The starting design is a nanobody set against a DUF3800 domain-containing protein from Bacteria candidate phyla.

Target: MEDGNLKTLFLFVDESGNFDFSPKGTEYFVLTCVATTNPIYQREKFLSLKYKLLGEDIEQEYFHATEDKQKVRDVIFSLIEEMKDFEVHSVVAQKNKTNWSLYTKIDAQEKEGERGIKFTKKQVEEKFYTQLSETLICWVFRRYRDFQNTTIDKIIIIFDVLFNKTKQELVKKHLKGYFKQKFGIVPYIYFHQGKSDINCQMADYCGWAVFVKWERNEIRPYKIIQGKIKSEFNIFEQGEIIYYEYNKKTTPPPIQ

Starting nanobody: QVQLVESGGGLVQAGGSLRLSCAASGSLSRFSRMGWYRQAPGKERELVAAINIIQDGLYYADSVKGRFTISRDNAKNTVYLQMNSLKPEDTAVYYCAAGDRETRKLYWGQGTQVTVSS

Numbering runs sequentially along each chain. The nanobody's CDR3 pairs backbone to backbone with the target's N-terminal loop at G4 and L6. CDR1 meets the target's loop at I152 and D153, while CDR2 lies against its helical R145 and F183 and the loop holding G184 and V186. All structures and outcomes here are computed predictions, untested by experiment.

## Variant 1

The nanobody changes L to P at position 58 and K to N at position 105. L58 makes a backbone hydrogen bond with target G184, and K105 grazes target G4 and N5. The variant underperforms the start in silico by a wide margin, with no reliable pose. Proline lacks an amide hydrogen and restricts the backbone, which may disrupt the G184 pairing.

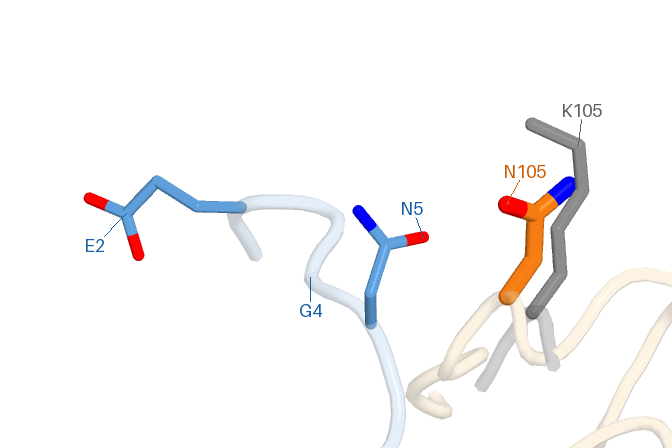
K to N at position 105 near target E2, G4 and N5, with the old side chain gray, the new one orange and the target blue. The close-ups each come from a single predicted structure, whose polar contacts are dashed; the description keeps to bonds found in a majority of the models.

## Variant 2

Two CDR2 neighbors change, G to Q at position 57 and L to T at position 58. The glycine brushes target G184, to which the leucine's backbone bonds. This pair underperforms in silico, and its placement is uncertain. Losing glycine's flexibility beside a β-branched threonine could strain the loop.

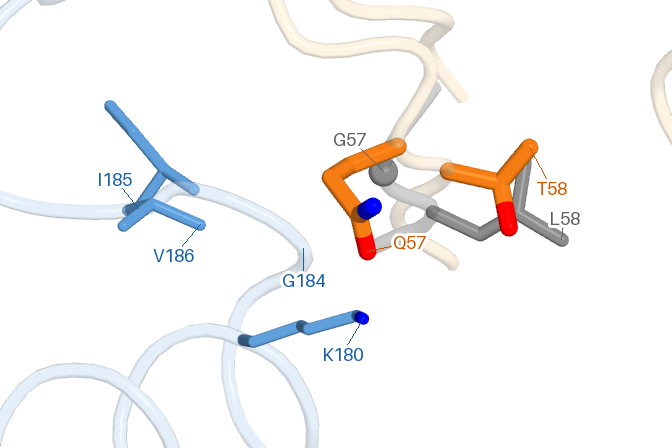
G to Q at position 57 and L to T at position 58, with target K180, G184, I185 and V186.

## Variant 3

CDR3 takes D to E at position 100 and K to R at position 105. D100 lightly touches target L6, as K105 does G4 and N5. In silico, the variant roughly matches the start, which stays in place. Both residues keep their charge and their marginal contacts, probably explaining the tie.

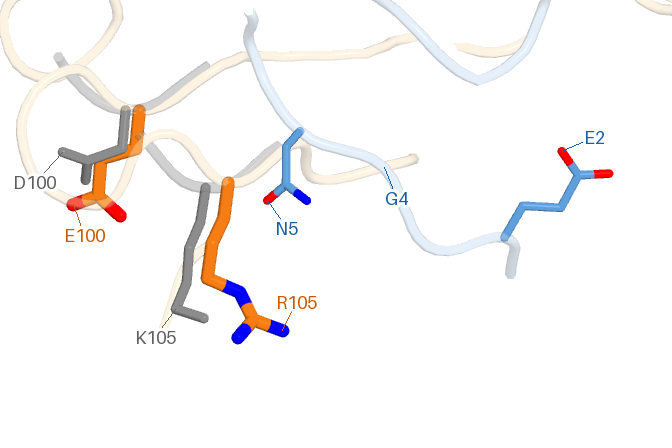
K to R at position 105 and D to E at position 100, with target E2, G4 and N5.

## Variant 4

Here the changes are R to N at position 33 and L to P at position 106. R33 bonds to the target's I152 backbone and rests on D153. L106 pairs with the target's G4 backbone and packs against G4, N5 and T151. The result underperforms heavily in silico, leaving no dependable pose. Proline may break the backbone pairing, and asparagine lacks arginine's reach and charge.

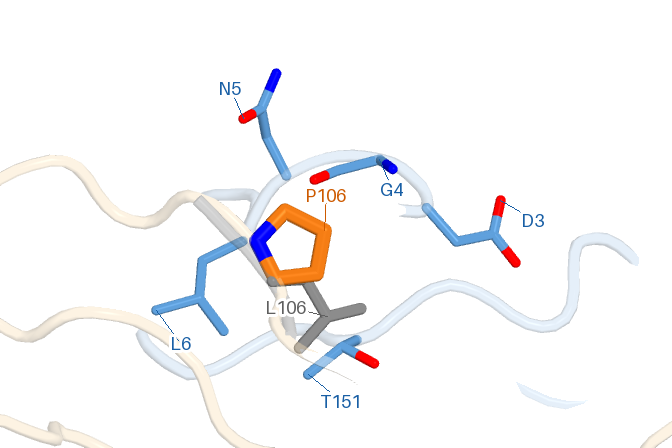
L to P at position 106, overlaid on the earlier pose, with target D3, G4, N5, L6 and T151.

## Variant 5

S to N at position 32 accompanies L to Y at position 106. The serine hydrogen-bonds to target D153, and the leucine sits against target G4, N5 and T151. In silico the variant greatly underperforms, and no convincing complex emerges. Both replacements are larger, so crowding is plausible at either site.

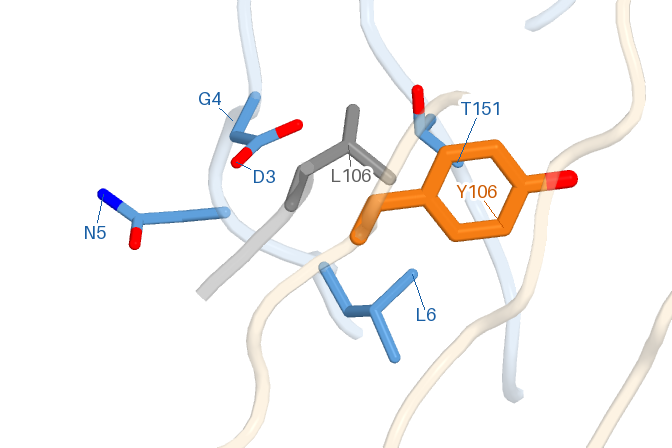
L to Y at position 106, with target D3, G4, N5, L6 and T151.

## Variant 6

This variant combines S to A at position 32 with K to R at position 105. S32 bonds to target D153, while K105 skims G4 and N5. It outperforms the start in silico and becomes the best design so far.

R105 forms a salt bridge with target D3, and A32 only grazes L6 and D153. The nanobody's R33 gives up its bond to target I152 and packs on L6. Since R105 brings no gain in variant 3, the smaller alanine may help the loops settle, but neither change is tested alone.

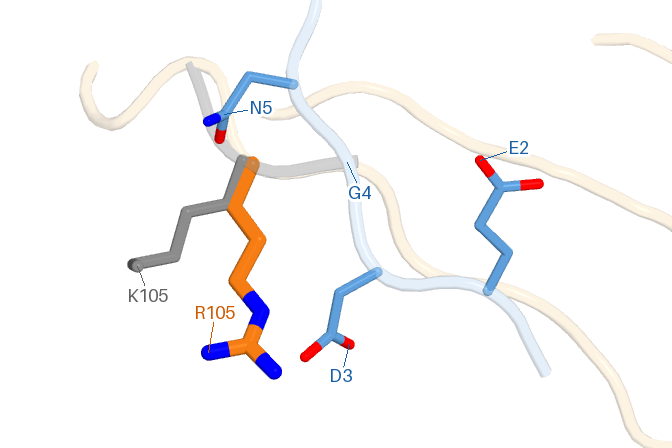
K to R at position 105, with target E2, D3, G4 and N5.

## Variant 7

With A32 and R105 carried forward, the changes are L to Y at position 58 and R to K at position 104. L58 now just brushes target K180, F183 and G184. R104 pairs with and packs on target L6, hydrogen-bonds to T8 and forms a salt bridge with D153. The variant falls far short of the best design so far in silico and has no trustworthy pose. Lysine keeps the charge but may not bridge several partners as arginine's broad guanidinium group can; tyrosine's bulk could also interfere.

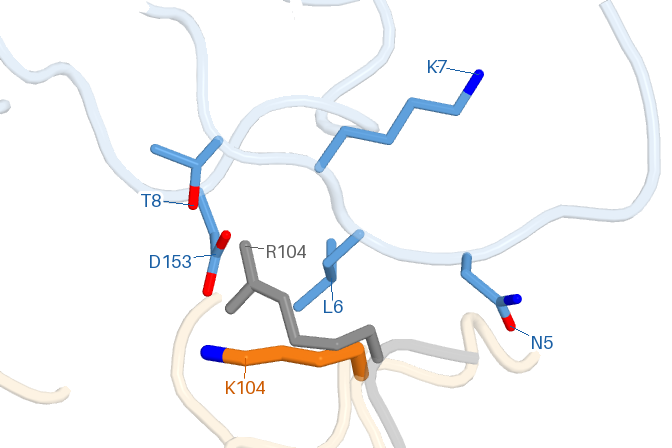
R to K at position 104, with target N5, L6, K7, T8 and D153.

## Variant 8

The changes are Y to D at position 59 and L to I at position 106. Y59 hydrogen-bonds to target R145 and packs on it and F183. L106 lies against target G4, N5, L6 and T151. Outperforming variant 6 in silico by a large margin, this becomes the best design so far.

D59 keeps the packing and forms a salt bridge with target R145. Nearby, framework L47 packs on R145, and framework D62 gains a salt bridge with target R142. I106 retains leucine's contacts, including the G4 backbone bond. An acid plausibly suits this arginine-bearing helix, although isoleucine's shape may contribute too.

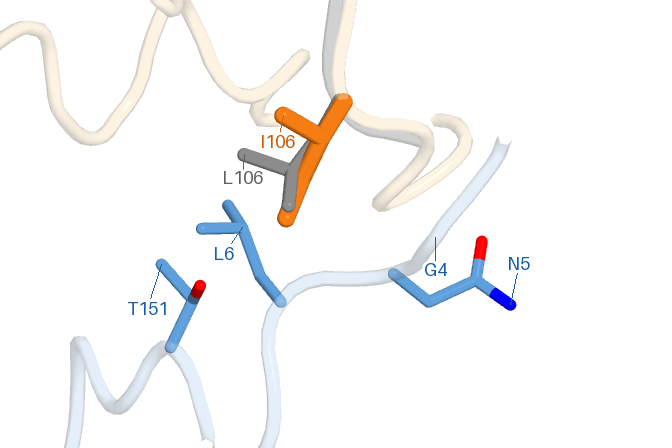
L to I at position 106, with target G4, N5, L6 and T151.

## Variant 9

Building on variant 8, CDR3 receives G to D at position 99 and R to L at position 104. G99 grazes target L6, while R104 holds L6 and pairs with D153's charge. The variant strongly underperforms in silico, without a credible pose. Leucine cannot form the salt bridge, and the added acid may repel D153.

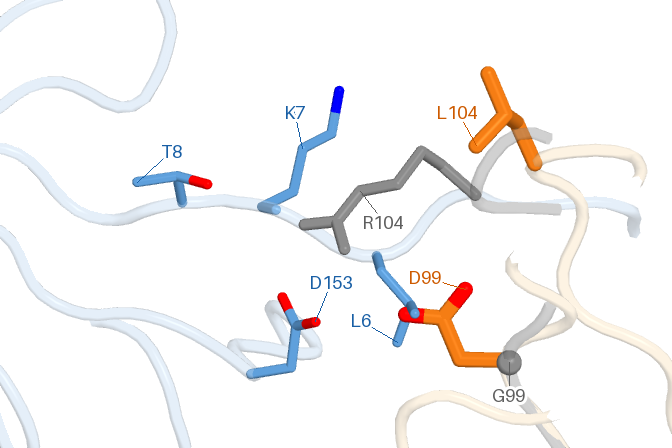
R to L at position 104 and G to D at position 99, overlaid on the earlier pose, with target L6, K7, T8 and D153.

## Variant 10

CDR2 changes Q to E at position 55 and D to I at position 59. Q55 hydrogen-bonds with target K180 and the V186 backbone, and D59 forms the R145 salt bridge. In silico this underperforms by a long way, and the binding mode is unresolved. Glutamate lacks the amide donor that may serve V186, while isoleucine cannot complement R145's charge.

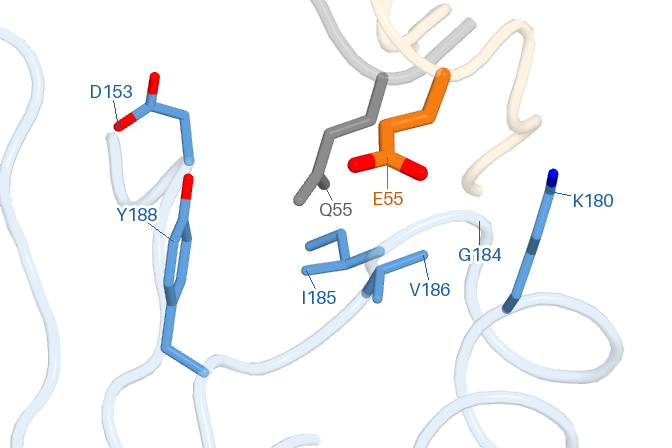
Q to E at position 55, with target D153, K180, G184, I185, V186 and Y188.

## Variant 11

L to V at position 58 joins I to F at position 106. L58 bonds to the target's G184 backbone, and I106 sits against G4, N5, L6 and T151. The combination markedly underperforms in silico.

Both sites keep their contacts, and nanobody W108 gains a hydrogen bond to target D3. However, nanobody R33 loses its packing on L6, and N52 its bond to the D153 backbone. The aromatic ring may nudge neighbors aside, though valine could share responsibility.

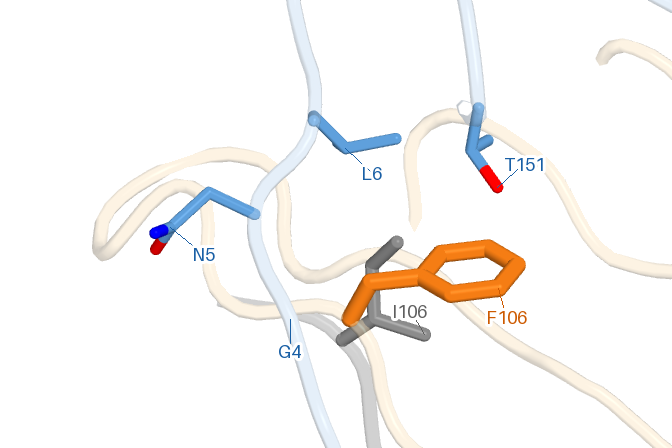
I to F at position 106, with target G4, N5, L6 and T151.

## Variant 12

The nanobody takes R to E at position 33 and D to M at position 59. R33 packs on target L6, T151 and D153, and D59 engages R145 and F183. A steep underperformance follows in silico, with no reliable placement. Glutamate probably repels D153, and methionine forfeits the salt bridge.

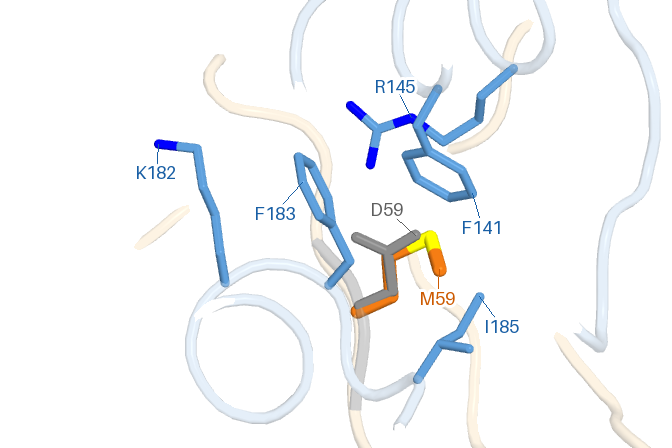
D to M at position 59, overlaid on the earlier pose, with target F141, R145, K182, F183 and I185.

## Variant 13

D to A at position 56 comes with I to L at position 106. D56 lightly contacts target K180, and I106 packs from G4 through L6 and on T151. This variant substantially underperforms in silico.

A56 still brushes K180, but L106 misses L6, and nanobody R33 loses T151. Isoleucine may fit this spot more snugly, or losing an acid near K180 may matter.

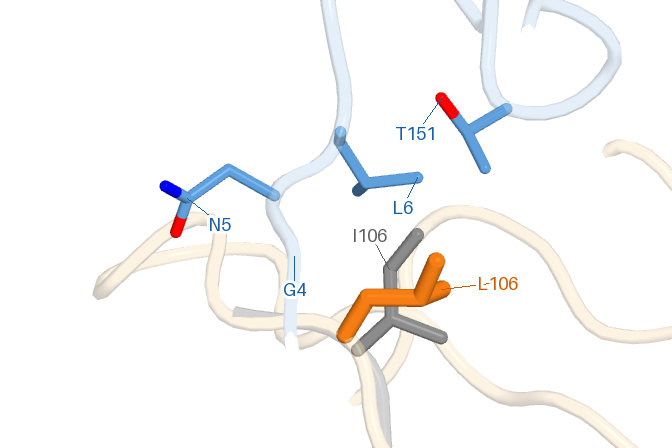
I to L at position 106, with target G4, N5, L6 and T151.

## Variant 14

The changes are G to W at position 99 and I to H at position 106. G99 skims target L6, which I106 packs against along with G4, N5 and T151. In silico the variant underperforms severely and finds no convincing pose. Tryptophan may not fit in glycine's space, and histidine puts a polar ring where an aliphatic group sat.

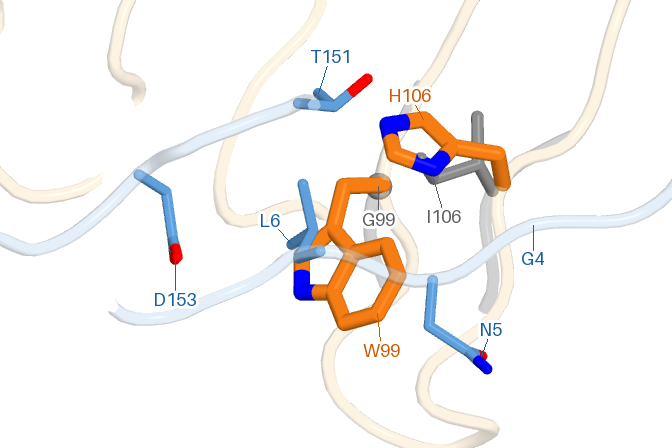
I to H at position 106 and G to W at position 99, overlaid on the earlier pose, with target G4, N5, L6, T151 and D153.

## Variant 15

L to I at position 58 is paired with D to Y at position 59. L58 bonds to the target's G184 backbone, and D59 forms the salt bridge with R145. The variant underperforms considerably in silico.

Y59 hydrogen-bonds to R145 and packs on it and F183, but I58 merely grazes G184. The nanobody also loses its L47 packing on R145, Q55 bond to K180 and D62 salt bridge with R142. This supports a role for D59 in seating the framework, though the change at 58 confounds the comparison.

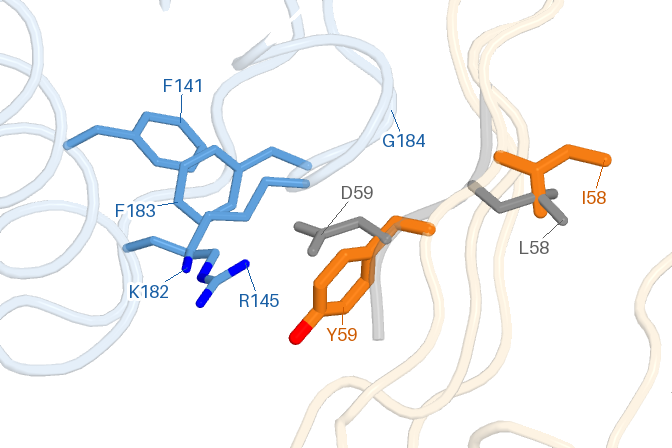
D to Y at position 59 and L to I at position 58, with target F141, R145, K182, F183 and G184.

## What the target favors

The best design overall is variant 8, carrying A32, D59, R105 and I106. It far outperforms the start in silico, and its interface is predicted with confidence.

Final nanobody: QVQLVESGGGLVQAGGSLRLSCAASGSLSRFARMGWYRQAPGKERELVAAINIIQDGLDYADSVKGRFTISRDNAKNTVYLQMNSLKPEDTAVYYCAAGDRETRRIYWGQGTQVTVSS

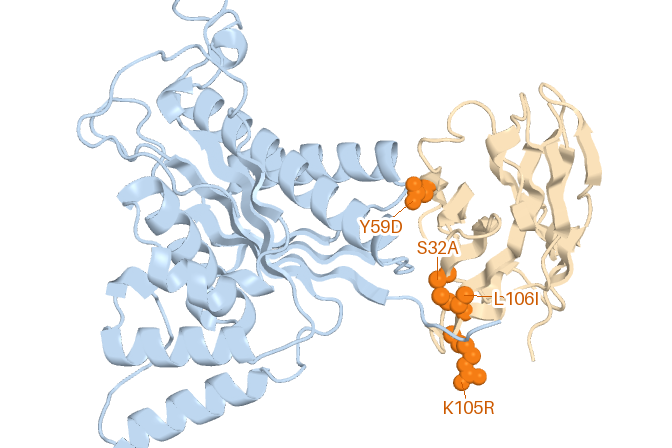
The final complex, with the target pale blue, the nanobody pale orange and side chains that differ from the start as orange spheres.

The predictions favor nanobody acids at 59 and 62 facing target R145 and R142, and arginines at 33 and 104 beside target L6 and D153. They favor an aliphatic residue at 106, with isoleucine in the best design, and intact backbone pairing from positions 106, 104 and 58 to target G4, L6 and G184. Glutamine at 55 suits the V186 backbone, while position 32 tolerates a small side chain with no hydrogen bond.

The predictions disfavor proline at 58 or 106, rings at 106, uncharged residues at 59, acids near target D153, and replacing G57, L58 or G99. Because every variant carries two changes, these preferences remain inferences.